Nanobody variants at a mixed polar and hydrophobic site on dTTP/UTP pyrophosphatase

This site on dTTP/UTP pyrophosphatase from Erysipelotrichaceae sets glutamines, acidic side chains and exposed backbone beside hydrophobic patches on helices. A binder has to cover the nonpolar surface while compensating the polar groups for the water it displaces.

Target sequence: MKLILASRSPRRKQLLSSLGYEFIVDPSASNEIFDKNLPLDEALEQVALDKAEEVAGRHPEDVVLAADTIVLIDGKILGKPEDTDAAIEMLKSLSDHMHKVKTGIAIIYKDYKQTKVVTSDVHFRKLSIEEIEQYAATGSPLDKAGGYGIQEVDFAKRVDGSFSNVIGLPLHITARMLQDIQNDPEVMF

Starting nanobody (VHH) sequence: AVQLQASGGGFVQPGGSLRLSCAASGFTVGYSYLGWFRQAPGKEREFVSSIDGYLGTTNYADSVKGRFTISRDNSKNTVYLQMNSLRAEDTATYYCAKTYGLDSGSLAAYWGQGTQVTVSS

Modelled complex:
Amino acid sequence: MKLILASRSPRRKQLLSSLGYEFIVDPSASNEIFDKNLPLDEALEQVALDKAEEVAGRHPEDVVLAADTIVLIDGKILGKPEDTDAAIEMLKSLSDHMHKVKTGIAIIYKDYKQTKVVTSDVHFRKLSIEEIEQYAATGSPLDKAGGYGIQEVDFAKRVDGSFSNVIGLPLHITARMLQDIQNDPEVMF
Amino acid sequence: AVQLQASGGGFVQPGGSLRLSCAASGFTVGYSYLGWFRQAPGKEREFVSSIDGYLGTTNYADSVKGRFTISRDNSKNTVYLQMNSLRAEDTATYYCAKTYGLDSGSLAAYWGQGTQVTVSS
Repeated sequence: MKLILASRSPRRKQLLSSLGYEFIVDPSASNEIFDKNLPLDEALEQVALDKAEEVAGRHPEDVVLAADTIVLIDGKILGKPEDTDAAIEMLKSLSDHMHKVKTGIAIIYKDYKQTKVVTSDVHFRKLSIEEIEQYAATGSPLDKAGGYGIQEVDFAKRVDGSFSNVIGLPLHITARMLQDIQNDPEVMF
Repeated sequence: AVQLQASGGGFVQPGGSLRLSCAASGFTVGYSYLGWFRQAPGKEREFVSSIDGYLGTTNYADSVKGRFTISRDNSKNTVYLQMNSLRAEDTATYYCAKTYGLDSGSLAAYWGQGTQVTVSS
């Protein structure tokens, strides 16, 4: 019986490793379609659960962990910017403003399923156009929701809640969810 | 404003040790990637070591593995490089930097001023 990380994110792999778990990476097929008939948190939990169920089908005797992270400003979900110009506009919209980072987490072991949503509030300082353009020119924004990596920049003046959630996986709640499974005498990893 | 102040360089005999410090202001080391780089006269700047200030994960150039140790003290907003078993080839100006990632190919967002390390037989 193994722990399977159903994510291709290098940041999530590093975060999960920091908790001391041994695990295998087996990414889900990416399909980030939210059910518009659900409240956002429930839709996010369902996307994470769908990813975990897909991978659990290939690992029926294992614990599967999946996650999905979004960036919200003024109720609008920010995805990955299409190009450098889109990254610049996205970063301008975040400047001197609060946005939310939400992660849906799903854990599956056989018939056991648990989901959680974790939210962090991120407060950006006012950003100059020069630093926005300099960062966007690196190309690093293009593979990140919201157009930034929190450890790559110095744009945040305050983070309320989990910092690891802003990176991509909230470590405290993830560890607790995994510990809850380990209290089942049939689960050993 | 972002500043990175490297210090602790000096003159040392082969086999000796030095500890470099990089004090940061204008950003939080504990939320950042940082690295040490060096440049000998007439050569290009090369990667030495890096650290994830949040997780503590480290990376090293092959030439320094086992001899150099990068660390941080988040309460002092400072990164260190402990250099042991120094060799003449380690003679260089050493720079600390805030980087975009942990790997040796990561670009730097900000560079500190250098500190000179001279290893002389």

Every structure and effect reported here comes from computational prediction, not measurement. Each variant is ranked against its parent, the best design up to that round. Residues are numbered sequentially along each chain, not by an antibody convention, and all mutations are in the binder.

1. Tyrosine goes in place of Thr99, a CDR3 residue that only grazes target Gln151 and Glu152. Judged against the parent, the mutation confers diminished predicted binding and is dropped. The variant has no reliable pose, so a poor fit of the bulky ring is only a guess.

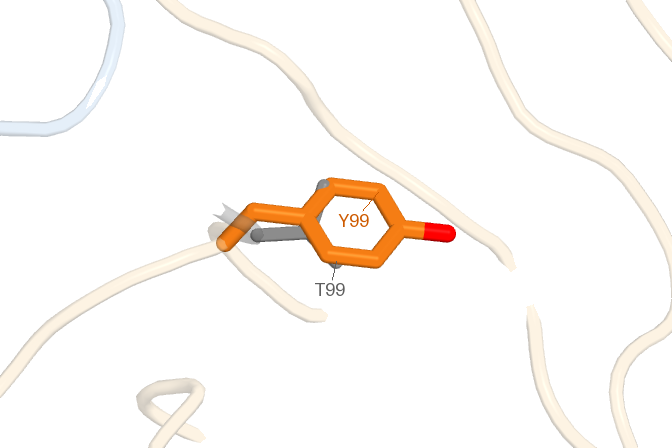
Tyrosine (orange) in place of Thr99 (gray) is laid onto the parent's pose, with no target residue (blue in close-ups) near enough to draw. Throughout, dashed lines are the polar contacts of just the one model drawn; the text follows the consensus of the predictions, so the two can differ.

2. Phenylalanine goes in place of Tyr33 in CDR1, which hydrogen bonds to target Gln151 and lies against Gln151 and Glu152. The predicted binding verdict is an improvement, and this variant becomes the parent. Phe33 keeps the packing without the hydrogen bond, suggesting that the ring matters more than its hydroxyl.

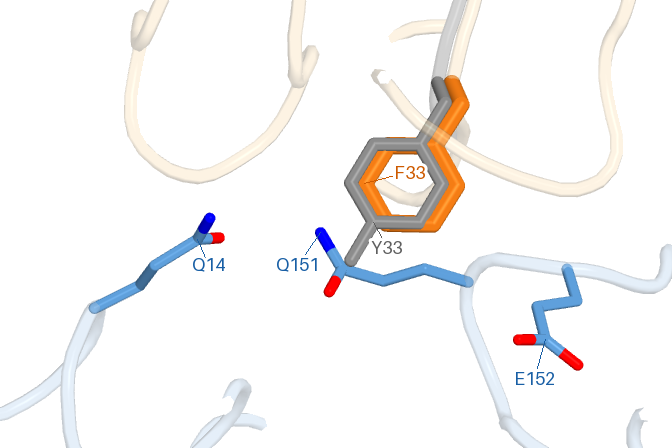
Phenylalanine in place of Tyr33 is shown with target Gln14, Gln151 and Glu152.

3. Serine goes in place of Phe33, which rests on target Gln151 and Glu152. Placed in the parent, it shifts modelled binding very unfavorably, and Phe33 stays. No dependable pose emerges, but serine is probably too small to cover the same surface.

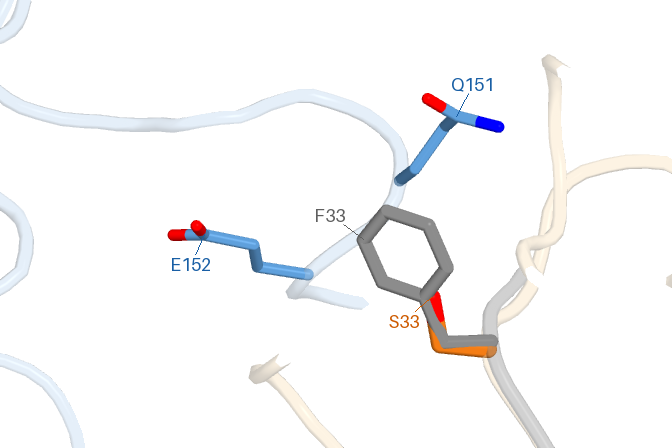
Serine in place of Phe33 is laid onto the parent's pose beside target Gln151 and Glu152.

4. Glycine goes in place of Leu107, a CDR3 residue that brushes target Thr138. Computed against the parent, the outcome is positive for binding, and the mutation carries forward. Gly107 makes no lasting target contact, but binder Phe33 gains a backbone-to-backbone hydrogen bond with target Gln151. A smaller, more flexible residue may let the loops settle differently.

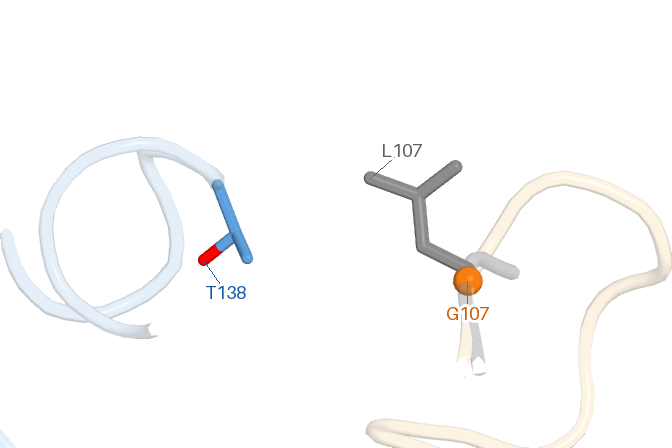
Glycine in place of Leu107 is shown with target Thr138.

5. This round puts isoleucine in place of Val29, glycine in place of Ser32, tyrosine in place of Phe33 and valine in place of Thr99. Val29 has no persistent target contact, Ser32 grazes target Gln151, and Thr99 grazes Gln151 and Glu152. Phe33 packs against both and bonds to the Gln151 backbone. Judged against the parent, the set confers improved predicted binding and is adopted whole. Tyr33 adds a side-chain hydrogen bond to Gln151, the other three remain marginal or out of contact, and binder Lys98 loses its bond to the target Val153 backbone and its packing with Asp154. No single mutation can be credited, particularly as phenylalanine outranks tyrosine in round 2.

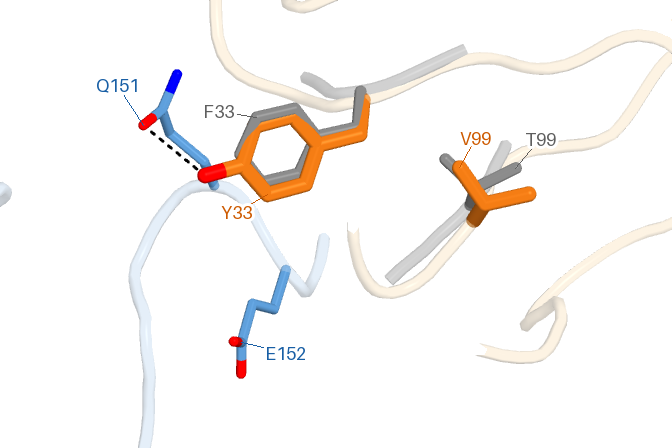
Tyrosine in place of Phe33 and valine in place of Thr99 are shown with target Gln151 and Glu152.

6. Asparagine goes in place of Tyr54, the CDR2 residue lying against target Phe163, Ser164 and Ile167. The modelled binding verdict is much worse, and the parent stands. The variant cannot be placed with confidence, but a short polar amide seems ill suited to this largely hydrophobic patch.

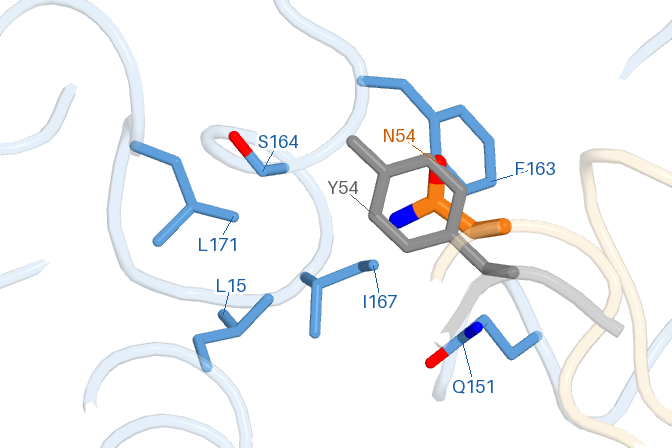
Asparagine in place of Tyr54 is shown with target residues including Phe163, Ser164 and Ile167.

7. Leucine goes in place of Tyr33, which covers target Gln151 and Glu152 and bonds to Gln151 through both backbone and side chain. In the parent, it shifts predicted binding unfavorably and is not kept. Leu33 retains the backbone bond and both packing partners. Since phenylalanine also lacks the hydroxyl, the likelier cost is the exchange of a flat ring for a branched chain.

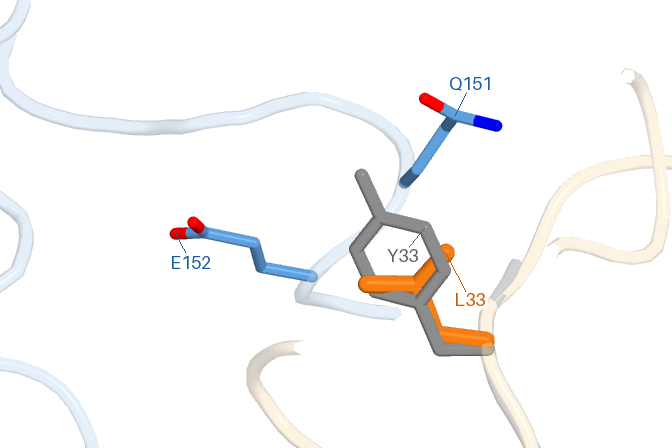
Leucine in place of Tyr33 is shown with target Gln151 and Glu152.

8. Asparagine goes in place of Tyr33, again at the contact with target Gln151 and Glu152. The computed outcome is strongly negative for binding, so tyrosine remains. Asn33 keeps the backbone bond and packing with Gln151 but loses the side-chain bond and the Glu152 contact. Binder Tyr100 now leans on Glu152, apparently without making up for the missing ring.

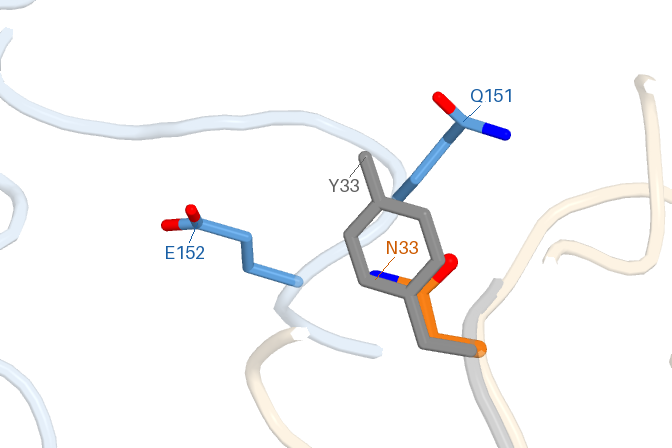
Asparagine in place of Tyr33 is shown with target Gln151 and Glu152.

9. Tryptophan goes in place of Tyr31, a CDR1 residue resting on target Phe163. Judged against the parent, it confers essentially no change in predicted binding and is not adopted. Trp31 additionally reaches target Ala156, Lys157, Arg158 and Val159, and binder Phe27 now meets target Asp154. The contacts do not explain why this broader footprint brings no gain.

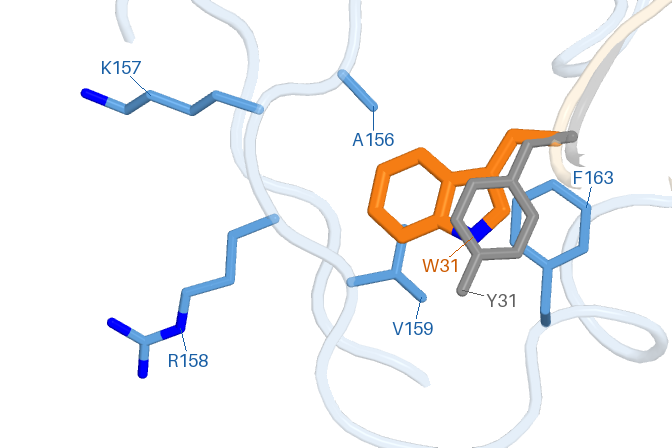
Tryptophan in place of Tyr31 is shown with target Ala156, Lys157, Arg158, Val159 and Phe163.

10. Arginine goes in place of Tyr31, next to target Phe163. The predicted binding verdict is roughly steady, and the parent is retained. Arg31 also lies against Phe163, suggesting that several large side chains can supply this contact.

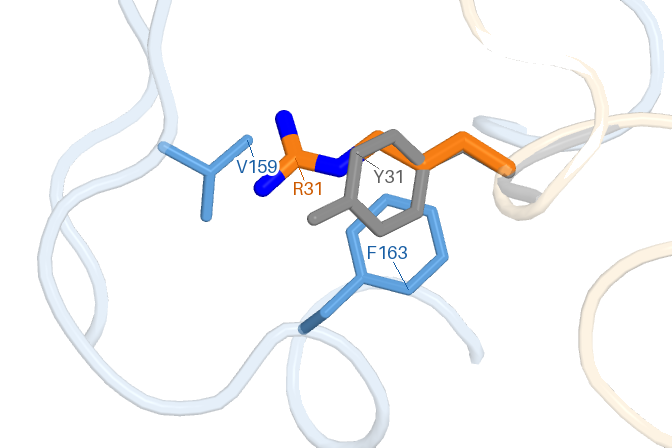
Arginine in place of Tyr31 is shown with target Val159 and Phe163.

11. This round puts phenylalanine in place of both Tyr31 and Tyr54, aspartate in place of Tyr33 and asparagine in place of Tyr100. The first two tyrosines meet the target's Phe163 patch, and Tyr33 covers target Gln151 and Glu152. Tyr100, in CDR3, bonds to target Gln134 and packs against Tyr135 and Thr138. Together the mutations shift modelled binding very unfavorably and are discarded. No reliable pose results. Aspartate beside acidic Glu152 is a plausible cause, but its effect is not isolated.

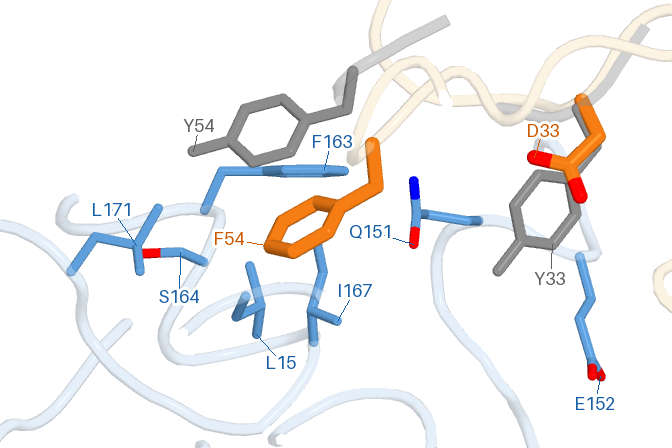
Phenylalanine in place of Tyr54 and aspartate in place of Tyr33 are laid onto the parent's pose near target residues including Gln151, Glu152 and Phe163.

12. This round puts phenylalanine in place of Tyr54, serine in place of Tyr100, leucine in place of Ala108 and asparagine in place of Tyr110. Tyr54 and Tyr100 have the contacts just described, the Ala108 backbone bonds to target Gln134, and Tyr110 bonds to and lies against target Asp154. The computed outcome is strongly negative for binding, and none is kept. Phe54 preserves its packing, but Ser100 only grazes target Glu152, and Leu108 and Asn110 make no stable contact. Binder Tyr33 and Lys98 also lose hold of Glu152, while binder Phe27 gains contact with Asp154. The combined CDR3 losses are the likeliest explanation.

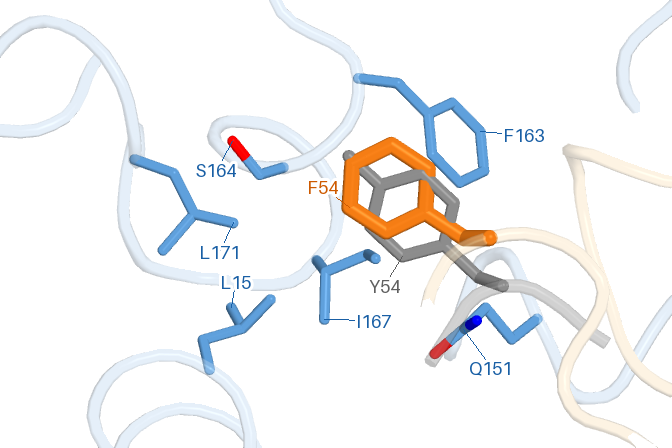
Phenylalanine in place of Tyr54 is shown with target residues including Phe163, Ser164 and Ile167.

13. Isoleucine goes in place of Asp52, a CDR2 residue hydrogen bonded to target Gln151. Judged against the parent, it confers greatly diminished predicted binding and is rejected. The pose is uncertain, but a hydrocarbon side chain cannot accept a hydrogen bond and may leave the glutamine amide unsatisfied.

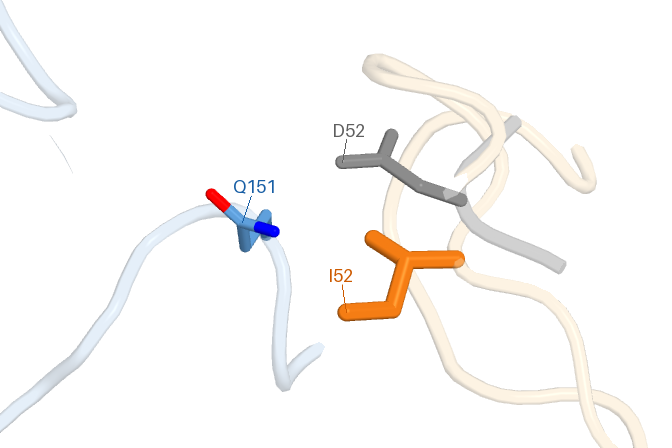
Isoleucine in place of Asp52 is shown with target Gln151.

14. Threonine goes in place of Tyr54, which spans target Phe163, Ser164 and Ile167. The modelled binding verdict is much worse, and Tyr54 stays. Thr54 bonds to target Gln151 and still touches Phe163 but misses Ser164 and Ile167, while binder Leu55 loses contact with target Gln14. As with asparagine, the side chain appears too small for the patch.

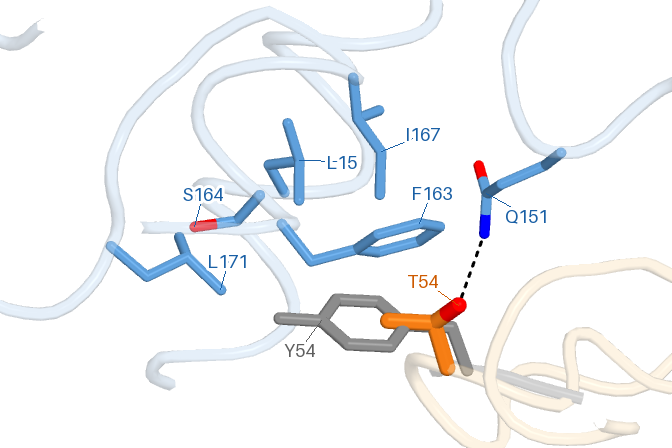
Threonine in place of Tyr54 is shown with target residues including Gln151, Phe163, Ser164 and Ile167.

15. Asparagine goes in place of Lys98, the CDR3 residue that hydrogen bonds to the target backbone at Gln151 and Glu152. Placed in the parent, it shifts predicted binding very unfavorably and is dropped. No trustworthy pose is available, but asparagine is uncharged and probably too short to reach those carbonyls.

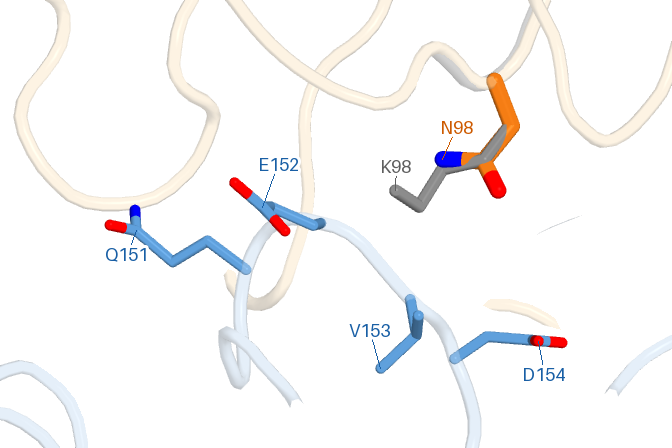
Asparagine in place of Lys98 is laid onto the parent's pose beside target Gln151, Glu152, Val153 and Asp154.

16. Aspartate goes in place of Lys98, at the same contact with the target backbone. The computed outcome is strongly negative for binding, and lysine is retained. The pose is again unresolved. A carboxylate cannot donate hydrogen bonds to carbonyls and may be repelled by target Glu152 and Asp154.

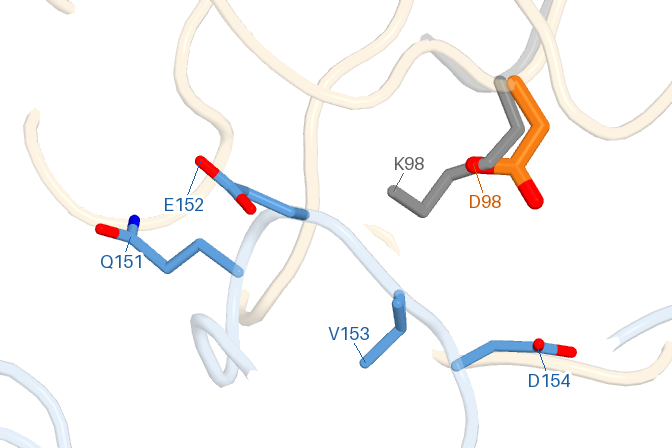
Aspartate in place of Lys98 is laid onto the parent's pose beside target Gln151, Glu152, Val153 and Asp154.

The best design overall is the round 5 variant, which ranks far above the start and has a confidently predicted interface. It carries isoleucine in place of Val29, glycine in place of Ser32, valine in place of Thr99 and glycine in place of Leu107.

Final sequence: AVQLQASGGGFVQPGGSLRLSCAASGFTIGYGYLGWFRQAPGKEREFVSSIDGYLGTTNYADSVKGRFTISRDNSKNTVYLQMNSLRAEDTATYYCAKVYGLDSGSGAAYWGQGTQVTVSS

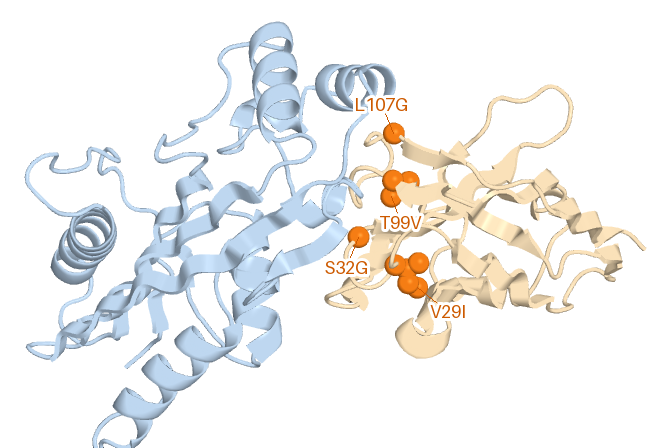
The final complex shows the target in pale blue and the binder in pale orange, with side chains that differ from the start as orange spheres.

The predictions favor a binder organized around target Gln151 and Glu152. It offers an aromatic ring at position 33, a hydrogen bond acceptor such as aspartate at 52, and a long, positively charged donor, lysine, at 98. Beside these, binder Tyr54 covers the target's Phe163 and Ile167 patch, and binder Leu55, never varied, rests on target Gln14 and Leu15. Binder Tyr100, Ala108 and Tyr110 hold the target's Gln134 helix and Asp154, though the evidence for them comes only from combined mutations.

At the margins, the predictions accept tyrosine, tryptophan or arginine at binder position 31, prefer glycine to leucine at 107, and disfavor tyrosine at 99. The single changes they penalize most are small polar residues at 33 or 54, hydrophobic isoleucine at 52, and short neutral or acidic side chains at 98.